# Fitting a minibinder to a DUF427 protein, mutation by mutation

The chosen site on the DUF427 domain-containing protein posed a mixed chemical problem. It offered a strand with backbone groups available for pairing, surrounded by aromatic rings, small polar side chains and a glutamate. A binder had to cover nonpolar surface while replacing the hydrogen bonds that polar groups would otherwise make with water.

Target sequence: MVIIKIIPLKKNDMKALWNGQKIAESDETIIVEGNHYFPASSIDRAYFENSDYHTSCPWKGKASYYTLVVKGEKNKNAAWYYPETKSKANAIENYVAFWKGVDVVE

Starting minibinder, 81 residues: MSERLRLFIGRLSAELAARLGDEPHTLELEDDTPGFAILEIRIGPDLDYREPVHVGKSHYPDPDAAREYAAAVVEDFEESR

This is the structural model for those sequences.
Amino acid sequence: MVIIKIIPLKKNDMKALWNGQKIAESDETIIVEGNHYFPASSIDRAYFENSDYHTSCPWKGKASYYTLVVKGEKNKNAAWYYPETKSKANAIENYVAFWKGVDVVE
Amino acid sequence: MSERLRLFIGRLSAELAARLGDEPHTLELEDDTPGFAILEIRIGPDLDYREPVHVGKSHYPDPDAAREYAAAVVEDFEESR
């Protein structure tokens, strides 16, 4: 009797780090266009400040941004999210992605 | 700026011009990252309508993406006035 054991793929625990501080961590990130999108519940909001900056994408919708504030230093508009996604991007609604020198690592 | 991004900007500029006719507008590269760009579009006689767009690098060589971005921005502009 041959037993084939299917081992589920282990989800990678991803961390977002800036200025020596972990600001998000999740094993449920979603990759879209090469960016890791973190669940809204996985960010440490103490380091996030609302921004009035917005961008748009015809497939994802209108992005809102956060400024990161860590140890008294600011990284303006270093995170973005889509609060009202278009249908193709509904899976990442309110998920947060990072740029501007934020390290996204396992 | 990569050659592919330059190609996309040229196409997006042409698509905007085709849709806007004599309406004043600008298209400027705001940010160029390894994985995406942000392009700022302004429209109107005072350039008061401002729409930065987030473009993933996989779309740079795709002329349909340039058309979709231009169509979406112009539609939003028309709805804003």
């Amino acid at each position: 009797m041959v037993i084939i054991k299917i081992i589920p793929l282990k989800k990678n625990d991803m961390k977002a780090l800036w200025n020596g501080q972990k600001i998000a961590e999740s094993d449920e990130t979603i990759i879209v266009e090469g960016n890791h999108y973190f669940p809204a519940s996985s960010i440490d909001r103490a380091y996030f400040e609302n921004s009035d900056y917005h961008t748009s994408c015809p497939w994802k919708g209108k992005a809102s941004y956060y400024t990161l504030v860590v140890k008294g230093e600011k990284n303006k508009n270093a995170a973005w999210y889509y609060p009202e996604t278009k249908s193709k991007a509904n899976a990442i609604e309110n998920y947060v992605a990072f740029w501007k020198g934020v390290d996204v690592v396992e | 700026m990569s050659e592919r991004l330059r190609l996309f900007i040229g196409r997006l500029s042409a698509e905007l011009a085709a849709r806007l006719g004599d309406e004043p507008h600008t298209l400027e590269l705001e940010d160029d990252t390894p994985g995406f760009a942000i392009l700022e579009i302004r429209i109107g006689p005072d350039l008061d309508y401002r729409e930065p767009v987030h473009v993933g690098k996989s779309h740079y060589p795709d002329p349909d993406a340039a058309r979709e971005y231009a169509a979406a921005v112009v539609e939003d502009f028309e709805e804003s006035r």

All structures and binding effects described here were computed rather than measured.

Initially, binder Pro52 and His54 paired backbone to backbone with target Ser56. Binder Phe36 lay against target Trp80 and Trp99, binder Ile38 against target Thr55 and Trp99, and binder Tyr69 against target Cys57 and Pro58. Each trial was compared with the parent sequence, meaning the best design up to that point.

## Trial 1: Phe36Glu + Tyr69Arg

Phe36Glu + Tyr69Arg gave a far poorer predicted binder. Charges replaced aromatic rings on the binder's second strand and second helix, and the variant could not be placed reliably on the target. Lost nonpolar packing was a plausible cause, though the mutations' effects could not be separated.

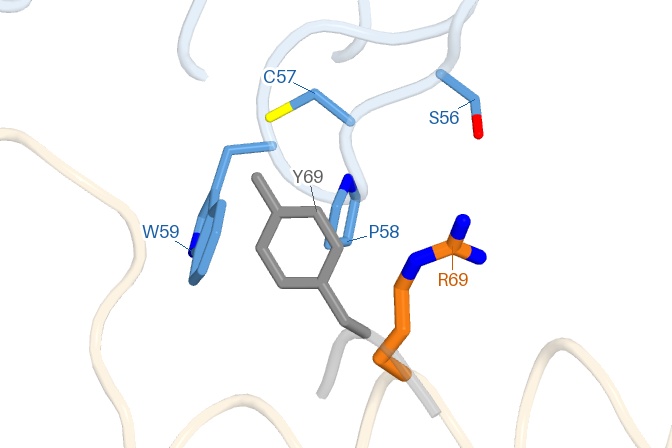
Tyr69Arg is overlaid on the parent's pose near target Cys57 and Pro58, with the old side chain gray, the new one orange and target residues blue. Here and below, any dashes link polar atoms that lie close in one sampled model; only those that persist from model to model count as bonds in the text.

## Trial 2: Pro52Tyr

Pro52Tyr was predicted to strengthen binding and entered the parent sequence. On the binder's third strand, tyrosine kept proline's contact with target Thr55 and its pairing with Ser56, while adding packing against target Tyr53 and a further backbone hydrogen bond to Ser56. The larger ring and the backbone NH, which proline lacks, may have outweighed the loss of binder Glu30's hydrogen bond to target Tyr53.

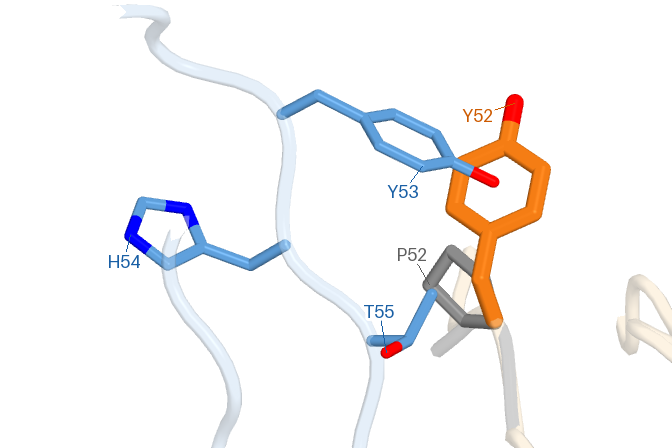
Pro52Tyr is shown with target Tyr53, His54 and Thr55.

## Trial 3: Phe36Leu + Tyr69Arg

Phe36Leu + Tyr69Arg greatly underperformed in silico. No dependable binding arrangement emerged. Leucine kept binder position 36 nonpolar, but with arginine introduced alongside it, its ability to replace the ring remained unknown.

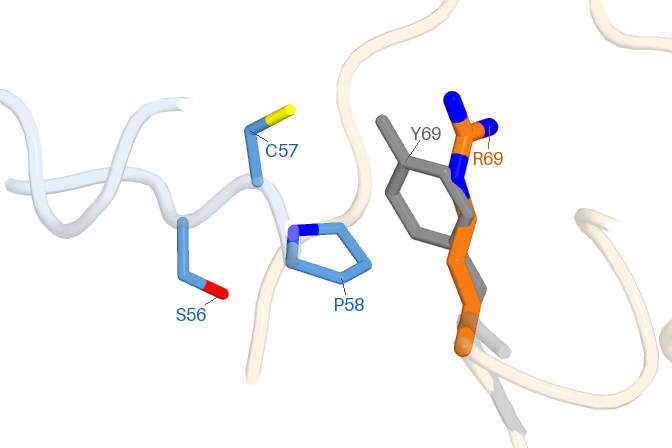
Tyr69Arg is overlaid on the parent's pose beside target Ser56, Cys57 and Pro58.

## Trial 4: His59Thr

The predicted effect of His59Thr was strongly negative. In the parent sequence, this binder loop histidine hydrogen-bonded to target Glu33 and Trp59. Threonine kept only the Glu33 bond, suggesting that a polar contact with the tryptophan was valuable.

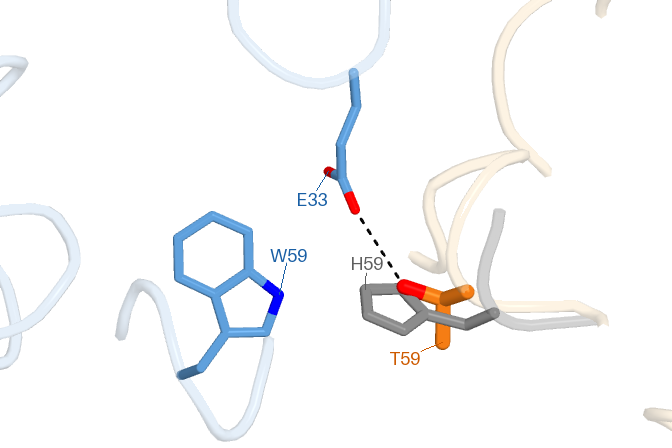
His59Thr is shown with target Glu33 and Trp59.

## Trial 5: Phe36Met + His59Asn

Phe36Met + His59Asn was expected to hurt binding severely. A flexible chain replaced the ring facing target Trp80 and Trp99, and an amide replaced the binder's loop histidine. The modelled complex was too uncertain to show which contacts survived.

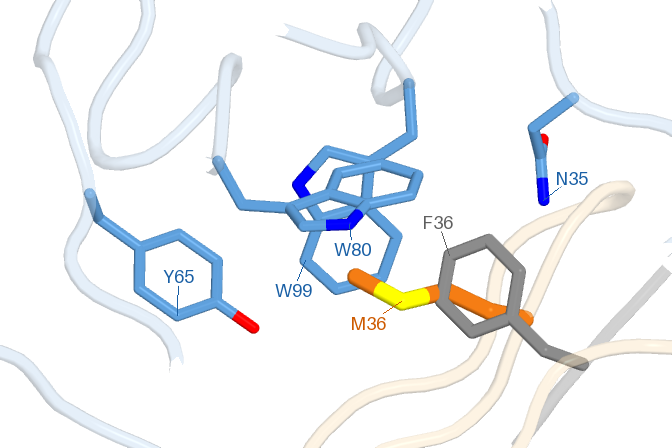
Phe36Met appears among target Asn35, Tyr65, Trp80 and Trp99.

## Trial 6: Tyr52Trp

Tyr52Trp was predicted to weaken binding greatly. Tryptophan still lay against target Tyr53 and Thr55 and paired with Ser56, losing only the additional backbone hydrogen bond to that serine. Its bulk may have disturbed the strand, but the contacts did not explain so large a drop.

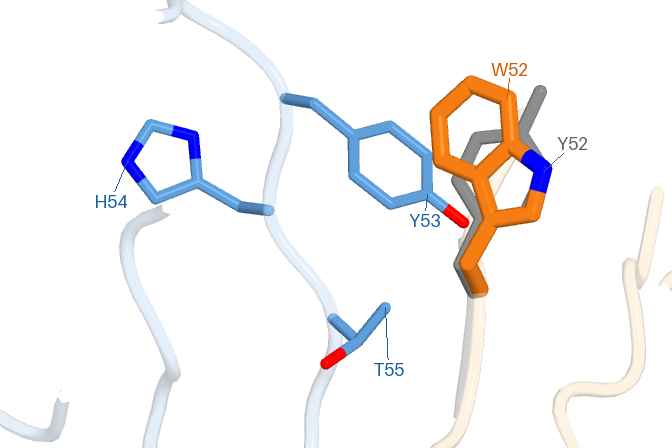
Tyr52Trp is drawn beside target Tyr53, His54 and Thr55.

## Trial 7: Ile38Thr + Tyr52Phe

Ile38Thr + Tyr52Phe produced a much poorer predicted binder. Its position on the target was unresolved. Threonine offered less nonpolar surface where isoleucine had met target Thr55 and Trp99, and phenylalanine lacked tyrosine's hydroxyl; either could have contributed.

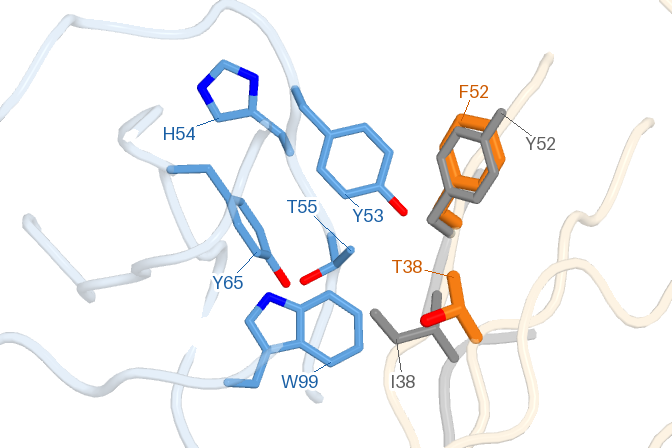
Ile38Thr and Tyr52Phe are shown with target Tyr53, Thr55 and Trp99.

## Trial 8: His59Phe

His59Phe underperformed by a wide margin in silico. Phenylalanine touched target Val2 and Trp59 but could not make histidine's hydrogen bonds to Glu33 and Trp59. Nonpolar contact was apparently a poor substitute in this binder loop.

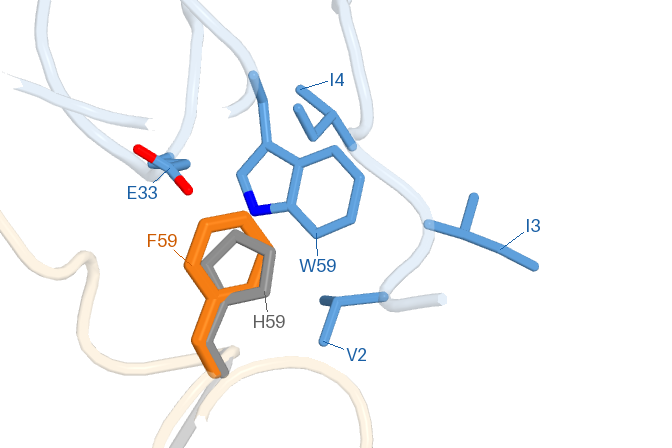
His59Phe appears near target Val2, Glu33 and Trp59.

## Trial 9: Tyr52Phe + Tyr69Leu

Tyr52Phe + Tyr69Leu had a large negative predicted effect. The binder lost a hydroxyl from its third strand and the ring that had covered target Cys57 and Pro58. Without a trustworthy model of the complex, the cause stayed open.

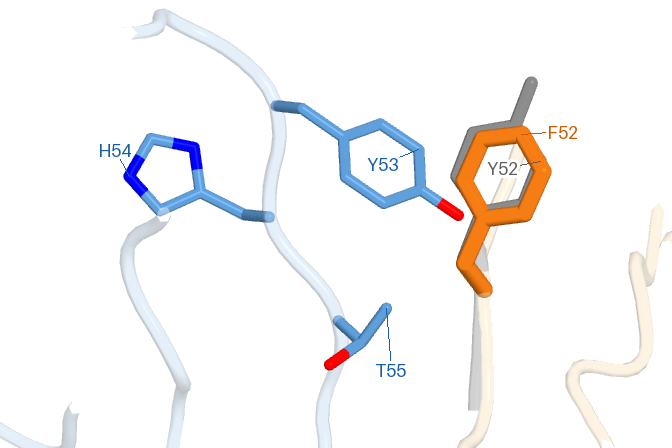
Tyr52Phe is superimposed on the parent's pose near target Tyr53 and Thr55.

## Trial 10: Phe36Glu

On its own, Phe36Glu was predicted to weaken binding sharply. No reliable pose remained once the ring against target Trp80 and Trp99 became a carboxylate. This mutation alone sufficed for a large loss, probably because a charged group is costly to dehydrate and covers aromatic surface poorly.

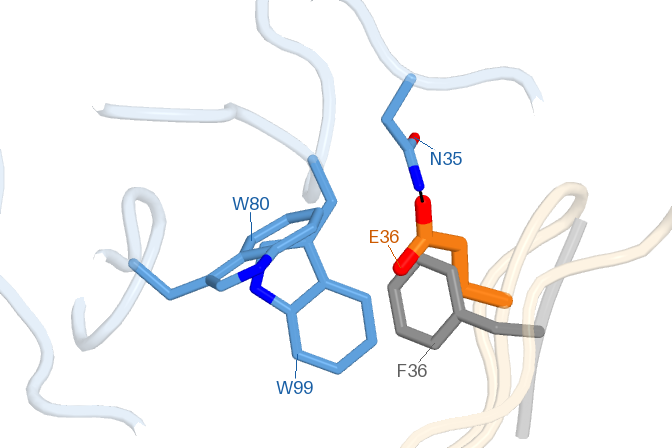
Phe36Glu is shown with target Asn35, Trp80 and Trp99.

## Trial 11: Ile38Trp

Ile38Trp made a far poorer predicted binder. Isoleucine on the binder's second strand had fitted against target Thr55 and Trp99, whereas the variant could not be positioned with confidence. The indole was perhaps too large for that space.

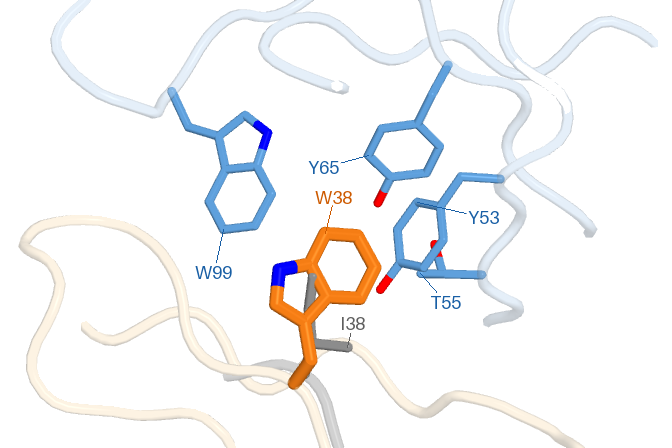
Ile38Trp is overlaid on the parent's pose among target Tyr53, Thr55, Tyr65 and Trp99.

## Trial 12: Phe36Val + Tyr52Phe

Phe36Val + Tyr52Phe was expected to hurt greatly. The binding geometry was uncertain, although valine may have been too short to span target Trp80 and Trp99. Tyr52Phe had again come with another mutation, so its own effect was unknown.

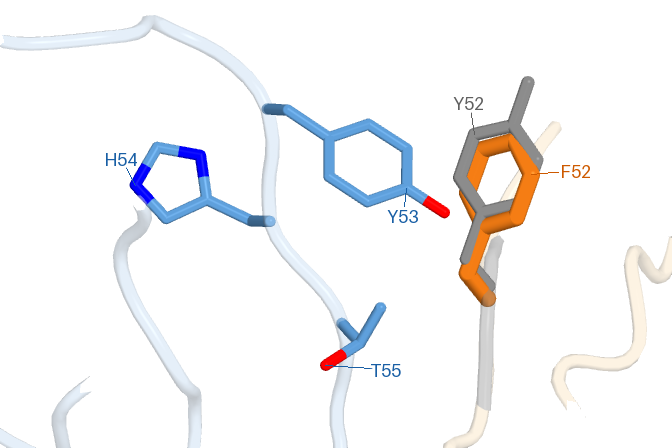
Tyr52Phe is placed on the parent's pose beside target Tyr53, His54 and Thr55.

## Trial 13: Glu3Pro + His54Gln

Glu3Pro + His54Gln outperformed the parent sequence in silico, and both mutations were carried forward. On the binder's third strand, glutamine kept the backbone pairing with target Ser56, while gaining a hydrogen bond to target Tyr65 and packing against Trp80. Binder position 3, in the first helix, had no persistent target contact before or after. The flexible amide offered a plausible explanation, but neither mutation was tested alone.

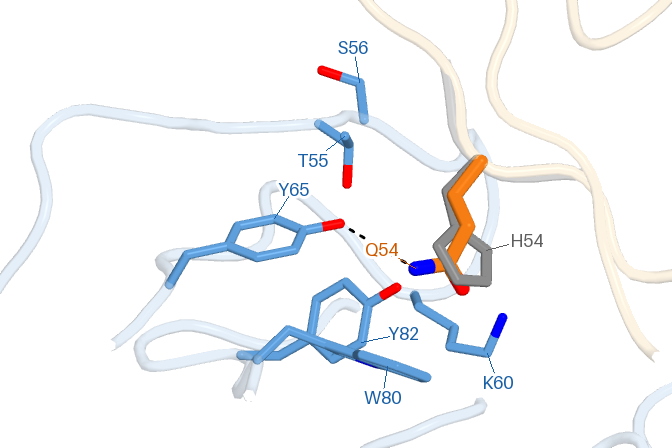
His54Gln is drawn with target Ser56, Tyr65, Trp80 and Tyr82.

## Trial 14: Gly35Asn + His59Asp

The predicted effect of Gly35Asn + His59Asp was positive, and both joined the parent sequence. Where the binder's loop glycine had made no lasting contact, asparagine packed against and hydrogen-bonded to target Asn35 and the Gly34 backbone. Binder Asp59 exchanged histidine's bond to target Glu33 for one to Trp59, although its negative charge now sat close to that glutamate.

Elsewhere, binder Lys57 gained packing and binder Ser58 a hydrogen bond with target Glu33, while binder Gln54 bonded to target Tyr82. Together these gains may have outweighed the repulsion, but the credit could not be divided between the mutations.

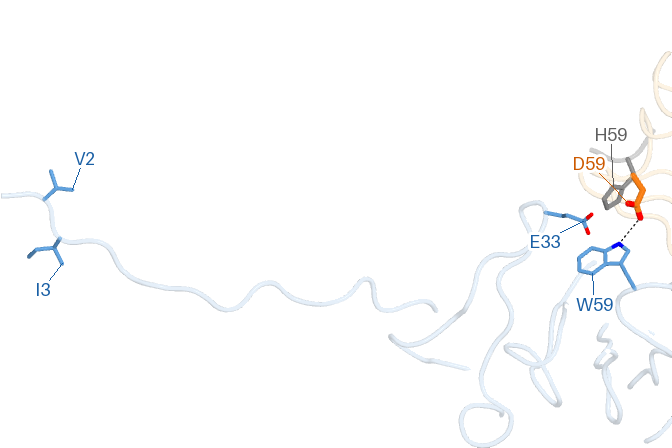
His59Asp is shown near target Glu33 and Trp59.

## Trial 15: Phe36Asp + Tyr69Ile

Phe36Asp + Tyr69Ile was predicted to weaken binding substantially. Aspartate hydrogen-bonded to target Asn35 but gave up the packing against Trp80 and Trp99, and isoleucine touched target Pro58 but no longer Cys57. Binder Gln54 gained a bond to target Lys60 while losing Tyr65 and Trp80, and binder Asn35 stopped packing against target Asn35. The new polar contacts apparently could not repay these losses.

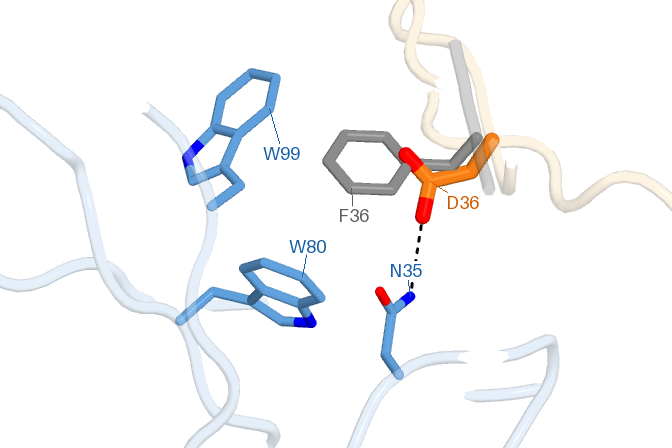
Phe36Asp appears beside target Asn35, Trp80 and Trp99.

## Trial 16: Gln54Glu

Gln54Glu gave a poorer predicted binder. Glutamate kept the bond to target Tyr82 and added contacts along target Thr55, Ser56 and Cys57, but lost the Tyr65 bond and Trp80 packing. Binder Asn35 and Lys57 also lost packing. A neutral amide, able to donate as well as accept hydrogen bonds, seemed better suited to these aromatic surroundings.

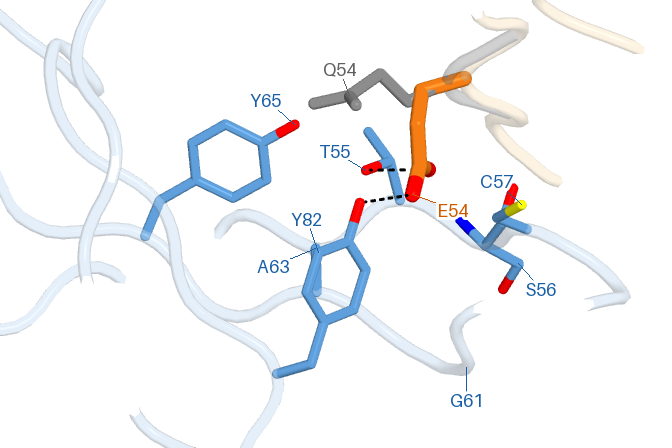
Gln54Glu is drawn with target Thr55, Ser56, Cys57, Tyr65 and Tyr82.

## Trial 17: Tyr52Asn + Ser58Tyr

Tyr52Asn + Ser58Tyr left predicted binding about unchanged, and the parent sequence was retained. Binder Asn52 still paired with target Ser56 but traded packing against Tyr53 and Thr55 for a hydrogen bond to Tyr53. Binder Tyr58 touched target Glu33 without serine's hydrogen bonds. Binder Gln54 also lost its bond to target Tyr82, and binder Lys57 its contact with target Glu33. These changes did not readily explain the neutral result, which could have concealed opposing effects.

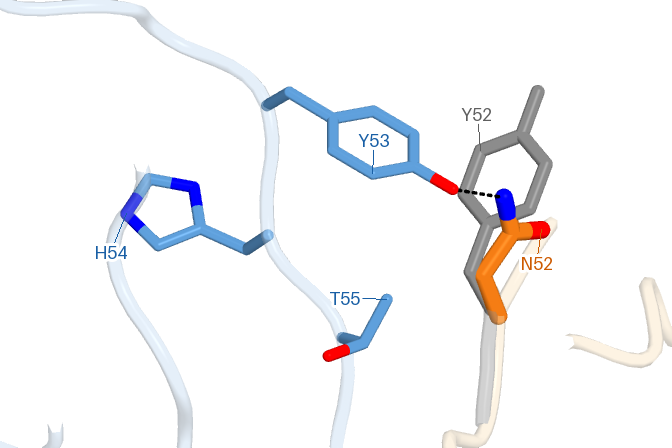
Tyr52Asn is shown with target Tyr53, His54 and Thr55.

## The design with Glu3Pro + Gly35Asn + Pro52Tyr + His54Gln + His59Asp

The best design overall came from trial 14. It was a far better predicted binder than the starting design, and its interface was modelled with confidence.

Final sequence: MSPRLRLFIGRLSAELAARLGDEPHTLELEDDTPNFAILEIRIGPDLDYREYVQVGKSDYPDPDAAREYAAAVVEDFEESR

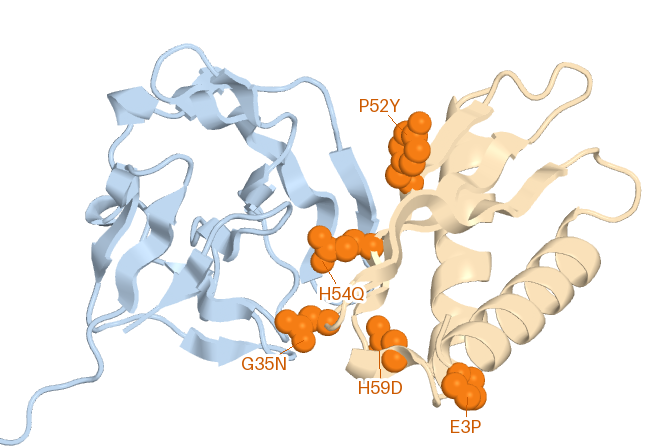
The final complex shows the target in pale blue, the binder in pale orange and side chains that differ from the start as orange spheres.

## What this target wanted from a binder

The predictions favored a binder strand paired with target Ser56 through positions 52 and 54. At 52, tyrosine was preferred to proline or tryptophan, although asparagine was tolerated alongside Ser58Tyr. At 54, neutral glutamine reached target Tyr65, Trp80 and Tyr82 and was preferred to glutamate.

Around that strand, they favored fitted nonpolar contacts: binder Phe36 against target Trp80 and Trp99, and the medium-sized binder Ile38 against target Thr55 and Trp99. Keeping binder Tyr69 over target Cys57 and Pro58 also looked prudent, though it was never changed alone. In the binder's loops, polar residues fared best, with Asn35 and Asp59 favored as a pair.

The changes to avoid, according to the predictions, were negative charge at binder positions 36 and 54, tryptophan at 38 and 52, and threonine or phenylalanine at 59.